Stepwise editing of a minibinder against a DUF1559 domain-containing protein

The target was a DUF1559 domain-containing protein from unclassified Lentisphaerota.

Target sequence: MKRSARKNRKWQLAFSLTEMMAVTAIVTSIPAAQYSRAKQKATQLQCQQNLQQIGKSIVMYQMGEGKYPEAVFYPDRPFEDDKSIAKILDDSGAGIPREMWQCPAAPDAIRKLGLTFIYNDKFAGRRSLPRPEKAWLLIELNCVSAKVPPPHPQGYNILFADGHVIASKHLPPSITAKQKAQIKDIRQRIEKQRLASLSGPKATSSPVPCLHAHPHG

Starting binder sequence: MSNKERLIAPVNEIEDAATAALKEKYKKIKKDNSKDKKEELKELFKDYKEFFKLSLDFRSYMRKASKGKIDKDEVKSFLERIVELAEKIIN

This is the structural model for those sequences.
Amino acid sequence: MKRSARKNRKWQLAFSLTEMMAVTAIVTSIPAAQYSRAKQKATQLQCQQNLQQIGKSIVMYQMGEGKYPEAVFYPDRPFEDDKSIAKILDDSGAGIPREMWQCPAAPDAIRKLGLTFIYNDKFAGRRSLPRPEKAWLLIELNCVSAKVPPPHPQGYNILFADGHVIASKHLPPSITAKQKAQIKDIRQRIEKQRLASLSGPKATSSPVPCLHAHPHG
Amino acid sequence: MSNKERLIAPVNEIEDAATAALKEKYKKIKKDNSKDKKEELKELFKDYKEFFKLSLDFRSYMRKASKGKIDKDEVKSFLERIVELAEKIIN
Repeated sequence: MKRSARKNRKWQLAFSLTEMMAVTAIVTSIPAAQYSRAKQKATQLQCQQNLQQIGKSIVMYQMGEGKYPEAVFYPDRPFEDDKSIAKILDDSGAGIPREMWQCPAAPDAIRKLGLTFIYNDKFAGRRSLPRPEKAWLLIELNCVSAKVPPPHPQGYNILFADGHVIASKHLPPSITAKQKAQIKDIRQRIEKQRLASLSGPKATSSPVPCLHAHPHG
Repeated sequence: MSNKERLIAPVNEIEDAATAALKEKYKKIKKDNSKDKKEELKELFKDYKEFFKLSLDFRSYMRKASKGKIDKDEVKSFLERIVELAEKIIN
């Protein structure tokens, strides 16, 4: 009878009145609070959220197309190559804004390559996976070189085929011979980009400062 | 919990619920073997793509707005639309 009296419980599940008031208070305070936050935690949260959104796009793609994206481990031109994970998702209508493909904590040399993640091309074109919660799909590119520290205190963000994200200091166990060769090539691309930035204005001398470069105990 | 985390957490829950609903409806439609299932799946993915894009737009807005003033009416509008689209997917 009354439109407001028998509202579906959907609104109660999504937001309570108290939660809406809390959202308003949080929104009015966000600019001041964000500036005072520790950069590492804010950056880690942003990277995890970006990967979670990419994960939802991949899940949507896999369900709609019947297979995981037929993308390469790491593309030569991330936003142009037909076999780039970013291009494939964009062409399917599940595109991710380019800034979300970049971890804010990644070194400039890695960010300038375009994507700060590698894709597990071992699963390219697979229709389904038996244990998707154990099958890594994306990991932060920092992992390819011991000379590049993990971007976060808890290590590398890893996206799994079921869409969840974790941080881990350990690399995934299954690396193919093809992927090992591609890692070598990617290391050379990162170093070339780092050297190119040193010849430009205001180069940051090293992505791995001496303060953190040697065993700490 | 930080103020930013309090704002994002409800959206994450809504997204997870809509994604779970998508997966459940996908399995149900696939099992049915109906000759209509291709069109039914097309509508389901259309609804979810609209929801997903709106969620990305909200996150992009919040990222940009953290560098300046937040318009609370805009945030409320985003959240109401997100909930409305999620309910369409869940039901």

All structures and effects on binding were computed rather than measured, and they may be mistaken.

The first mutant carried R6H, in helix 1 of the binder, where R6 only grazed target I26. It ranked about the same as the starting design, which remained the baseline. H6 rested against target V23 in a shifted pose, and binder E87 gained a contact with target W11 while binder E5 lost its salt bridge to target K41. The gains and losses may have roughly cancelled.

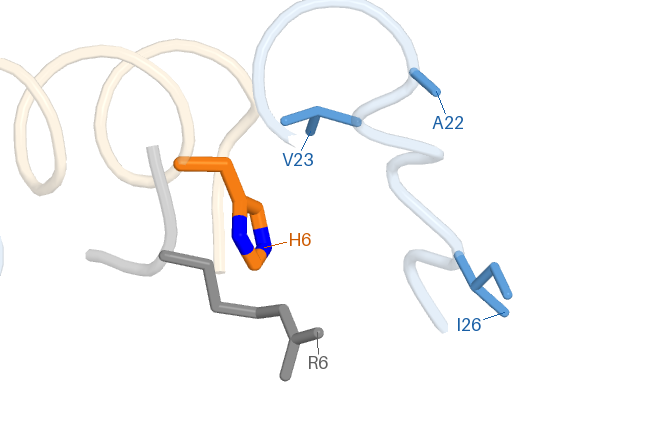
R6H near target A22, V23 and I26, with the old side chain in gray, the new one in orange and the target's residues in blue. Throughout, dashed lines are the polar contacts of just the one model drawn; the discussion ignores those that don't recur across predictions.

In helix 2, the edit K49M replaced a lysine that lay against target M60 and hydrogen-bonded to the backbone of target S92. The mutant was predicted to bind more weakly, and K49 stayed. No reliable model of the complex emerged. Methionine resembles the hydrocarbon stem of lysine but lacks its amino group, so loss of the hydrogen bond was a plausible cause.

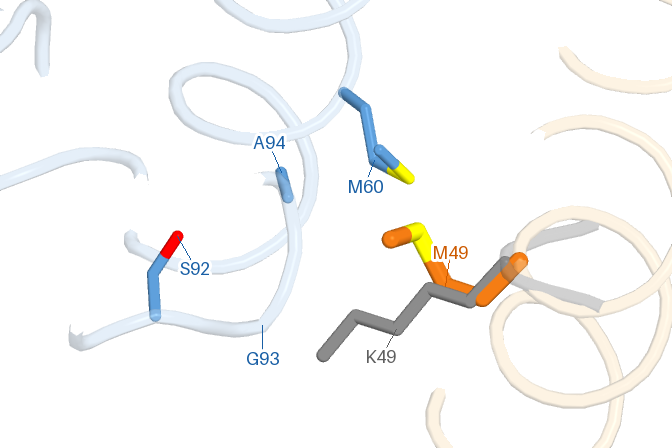
K49M, laid onto the earlier design's pose, with target M60, S92, G93 and A94.

L22V shortened a helix 1 side chain that touched target M63. The calculation disfavored this edit, and it was dropped. The mutant could not be placed on the target with confidence, but valine may have been too short to reach the methionine, and its branching close to the backbone also suits a helix less well.

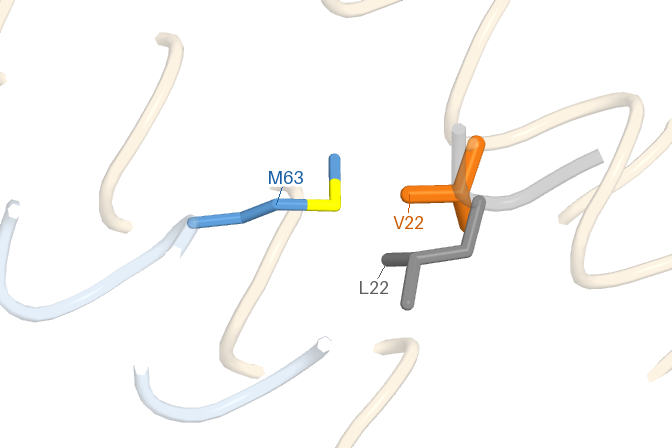
L22V beside target M63.

Near the binder's amino terminus, N3M replaced an asparagine that lightly brushed target I26 and S29. Predicted affinity was essentially unchanged, and the baseline was kept. The mutant's pose was uncertain, leaving no evidence that the longer, nonpolar side chain had found a partner.

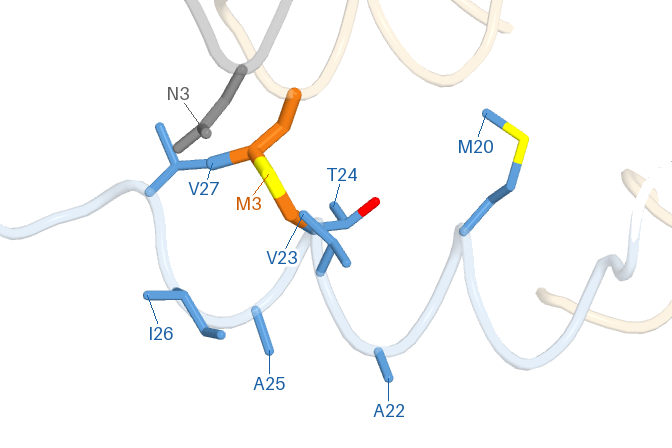
N3M with target M20 and the stretch from A22 to V27.

The edit L56N put a polar amide in helix 2, in place of a leucine that contacted target Q53, I96 and M100. This mutant was predicted to bind more tightly and became the baseline. N56 hydrogen-bonded to target Q53 while sitting against P97 and M100. The pose shifted, so that binder S60 gained a hydrogen bond to target E99, binder R59 met target M100, and binder E5 traded its salt bridge with target K41 for a hydrogen bond to Q49. The site mixed polar and nonpolar groups, and asparagine probably suited it by pairing with the glutamine while still filling much of the space.

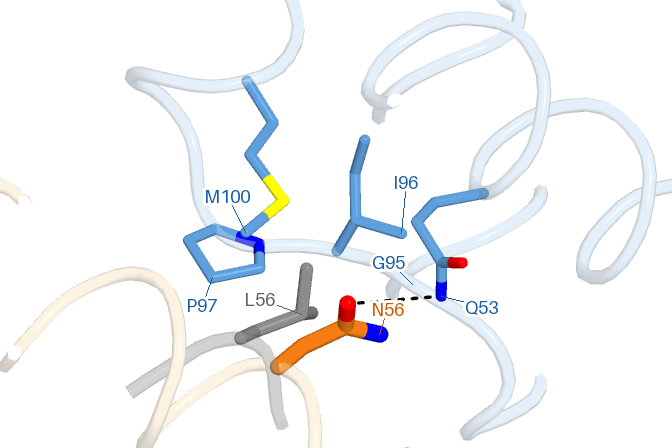
L56N among target Q53, G95, I96, P97 and M100.

K49I was made on this new baseline, in which binder K49 touched target M60 and G93 and still bonded to the S92 backbone. Predicted affinity was far lower, and the edit was discarded. The calculation gave no trustworthy pose. Isoleucine, like methionine, has no side-chain hydrogen bond donor, which again suggested that the lysine's tip mattered. Its shorter, branched shape may have added to the penalty.

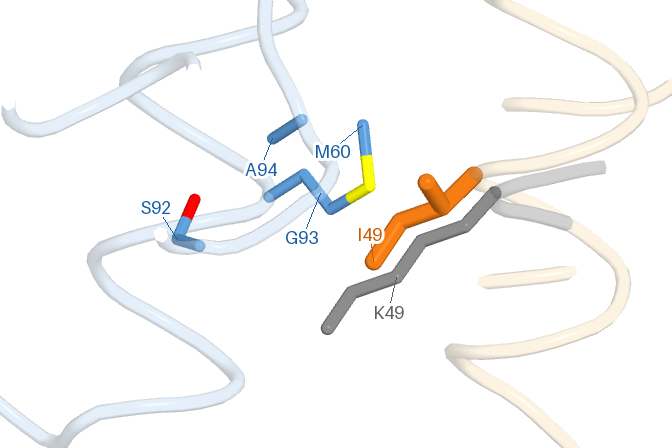
K49I, laid onto the earlier design's pose, with target M60, S92, G93 and A94.

In helix 3, V83L enlarged a valine that had no consistent contact with the target in the baseline. The mutant ranked far worse, so valine was retained. Its placement was unresolved, and the contacts did not explain so large a loss.

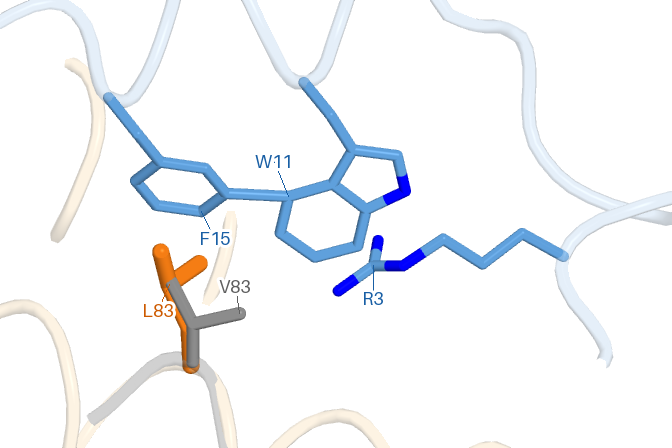
V83L with target R3, W11 and F15.

N3A trimmed binder N3, which by then lay against target V27. The calculation favored the mutant, and it became the baseline. A3 kept the V27 contact, and binder N12 took over from E5 in hydrogen-bonding to target Q49. A methyl group may have fitted beside the valine better than an amide did. Since methionine had brought no gain on the earlier baseline, small size seemed to count as well as nonpolar character.

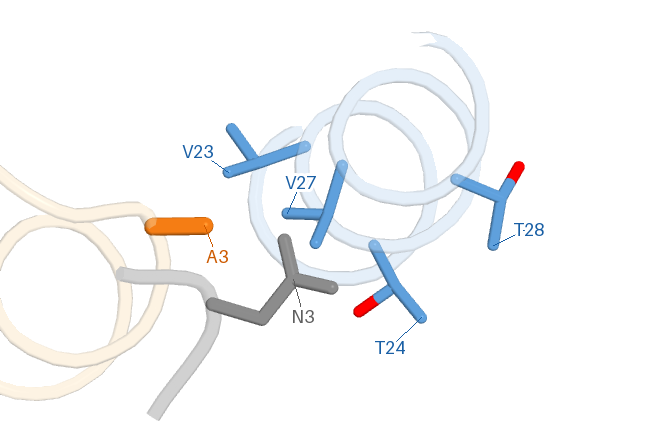
N3A near target V23, T24, V27 and T28.

The edit A17E added a negative charge to helix 1, at an alanine with no persistent target contact. Predicted affinity was higher, and the edit was carried forward. The pose shifted, yet E17 found no steady partner either, so direct contacts did not account for the gain. Longer-range attraction to the target's lysine- and arginine-rich amino terminus was one possibility.

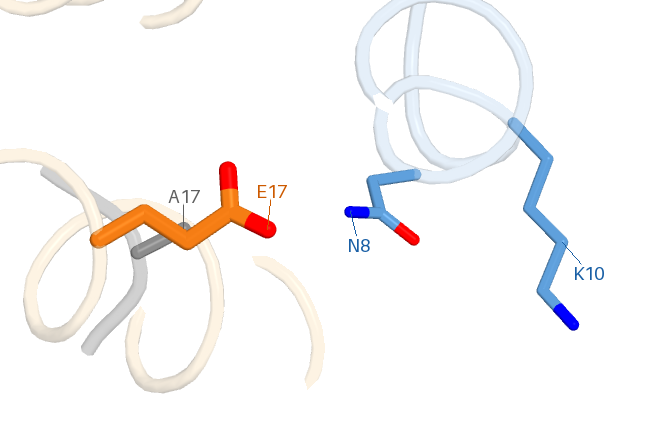
A17E with target N8 and K10.

N56L restored the original leucine, removing an asparagine that bonded to target Q53 and touched P97 and M100. This mutant ranked worse than the baseline, and N56 was kept. Leucine contacted target Q53 and M100 but could not make the hydrogen bond. In the altered pose, binder L7 reached target L17, while binder P10 and L79 both left target F15. The exchange had now favored asparagine in both directions, which strengthened the case for a polar partner opposite Q53.

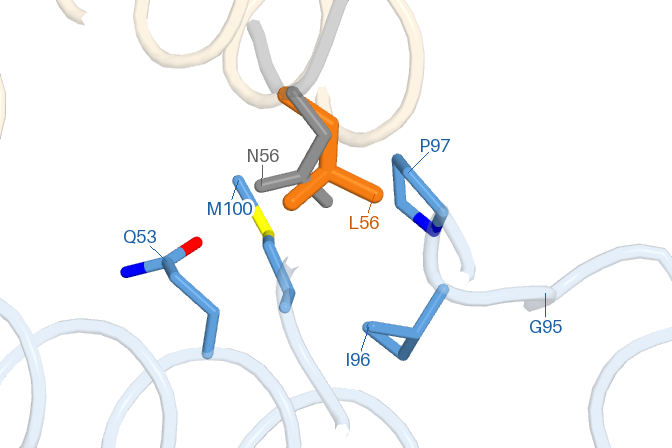
N56L among target Q53, G95, I96, P97 and M100.

One helical turn away, F52M replaced a binder phenylalanine nestled among target Q53, K56, S57, M60 and I96. The mutant was predicted to bind far more weakly and was set aside. No dependable pose was obtained. A broad, rigid ring probably covered this patch in a way that slender, flexible methionine could not, although both are hydrophobic.

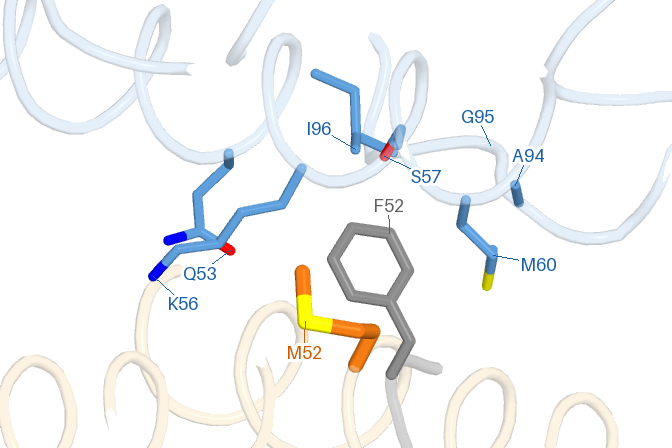
F52M with target Q53, K56, S57, M60 and I96.

E87S shortened and neutralized a helix 3 glutamate that made only glancing contact with target Q12. It was disfavored by the calculation, and E87 stayed. The loss came even though S87 hydrogen-bonded to target Q12 and, in the shifted pose, binder E17 bonded to target W11. These contacts did not explain the result, and they showed that added hydrogen bonds need not raise predicted affinity.

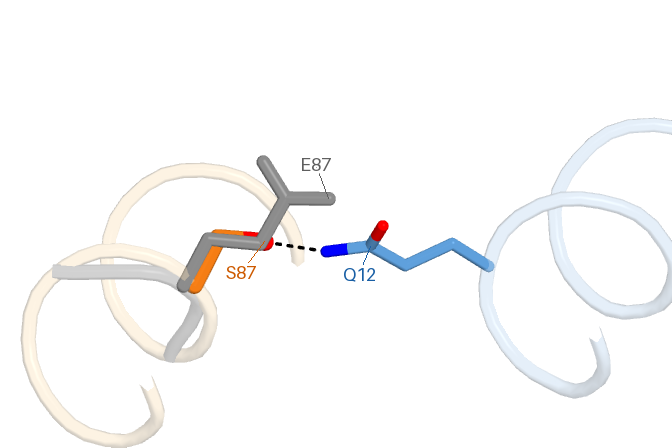
E87S beside target Q12, with the old binder laid onto the new pose.

In helix 2, R63N replaced an arginine that leaned on target Q46 and hydrogen-bonded to N50. Predicted affinity was lower, so the baseline stood. N63 scarcely reached target Q46 and made no bond to N50. Elsewhere, binder K4 gained a hydrogen bond to target Q46, and binder L22 lost touch with target M63. Asparagine was probably too short to span the gap that arginine had bridged.

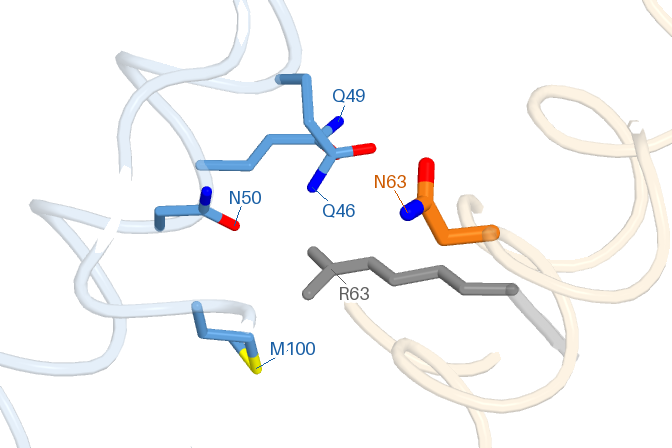
R63N with target Q46, Q49, N50 and M100.

The next mutant combined P10G in helix 1 with V83K in helix 3. Binder P10 had rested on target F15, and V83 had only skimmed target Q12. The pair ranked better, and both edits entered the baseline. G10 kept just a faint contact with target F15, whereas K83 lay against W11 and F15. The pose shifted, bringing binder A3 and L7 onto target A22, and L7 onto I26 as well. Lysine's long stem and charged tip can interact well with aromatic rings, perhaps offering what leucine had not, and removing proline may have let helix 1 settle differently. Neither edit was tested alone, so neither could be given the credit.

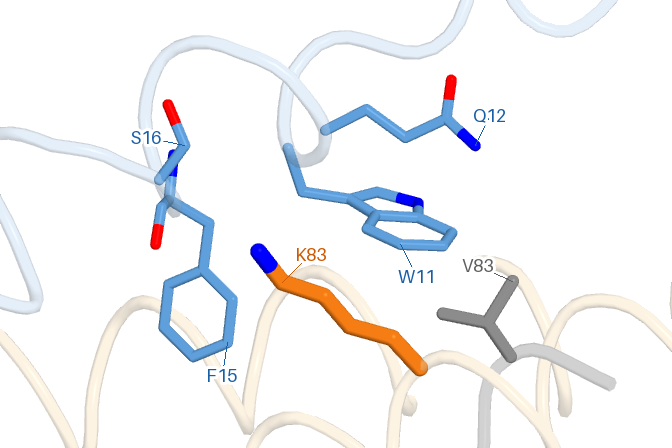
V83K with target W11, Q12, F15 and S16.

L22F placed an aromatic ring in helix 1, where the leucine no longer made steady contact with the target. The mutant was predicted to bind more tightly and became the baseline. F22 reached target M63, restoring a contact seen in the starting design. Together with the loss on shortening to valine, this suggested that the position rewarded a large nonpolar side chain, and aromatic rings generally pair well with methionine.

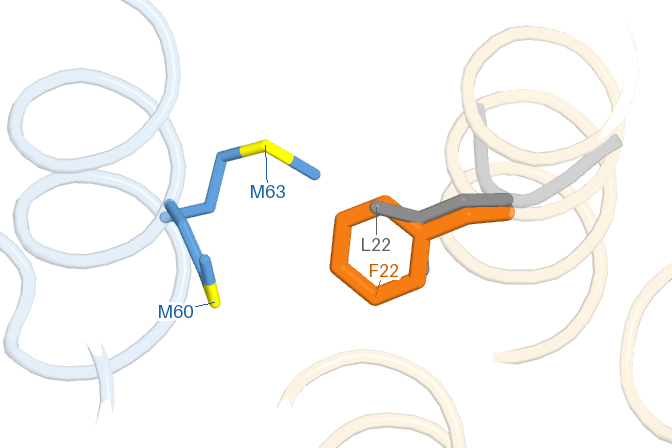
L22F beside target M60 and M63.

That mutant was the best design overall. It carried N3A, P10G, A17E, L22F, L56N and V83K, ranked far better than the starting design, and had a confidently predicted interface.

Final binder sequence: MSAKERLIAGVNEIEDEATAAFKEKYKKIKKDNSKDKKEELKELFKDYKEFFKLSNDFRSYMRKASKGKIDKDEVKSFLERIKELAEKIIN

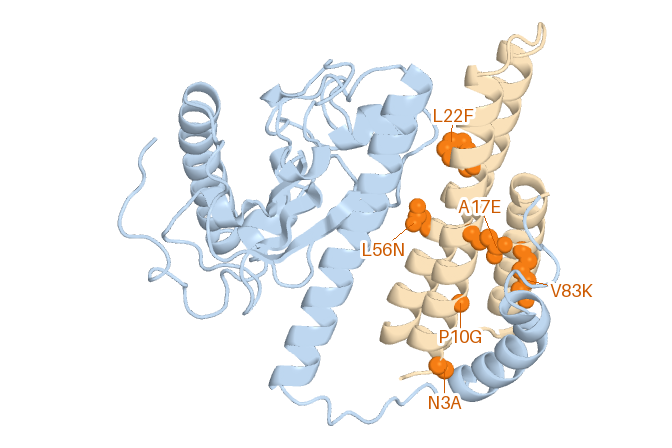
The whole final complex, with the target in pale blue, the binder in pale orange and the side chains that differ from the start as orange spheres.

The predictions favored a binder whose helix 2 covered the target helix running from Q46 to G64 and the neighboring stretch from S92 to M100. They preferred an aromatic ring at binder position 52, against target M60 and I96, flanked by polar side chains of suitable reach: lysine at 49 for the target's S92 backbone, asparagine at 56 for Q53, and arginine at 63 for N50. A large hydrophobic residue at binder position 22 joined Y26 and F45 around target M63. Binder E15 and D16 formed salt bridges with target K56, although no edit tested their contribution.

Toward the target's amino terminus, where the modelled contacts varied more, the calculation favored alanine at binder position 3, glutamate at 17 and 87, and glycine at 10 together with lysine at 83. In the final model E17 and E87 both lay against target W11, and E17 also hydrogen-bonded to it, whereas K83 was no longer among the steady contacts. The changes to avoid, by these predictions, were nonpolar replacements for binder K49, loss of the ring at 52, leucine at 56 or 83, and shorter side chains at 22, 63 or 87.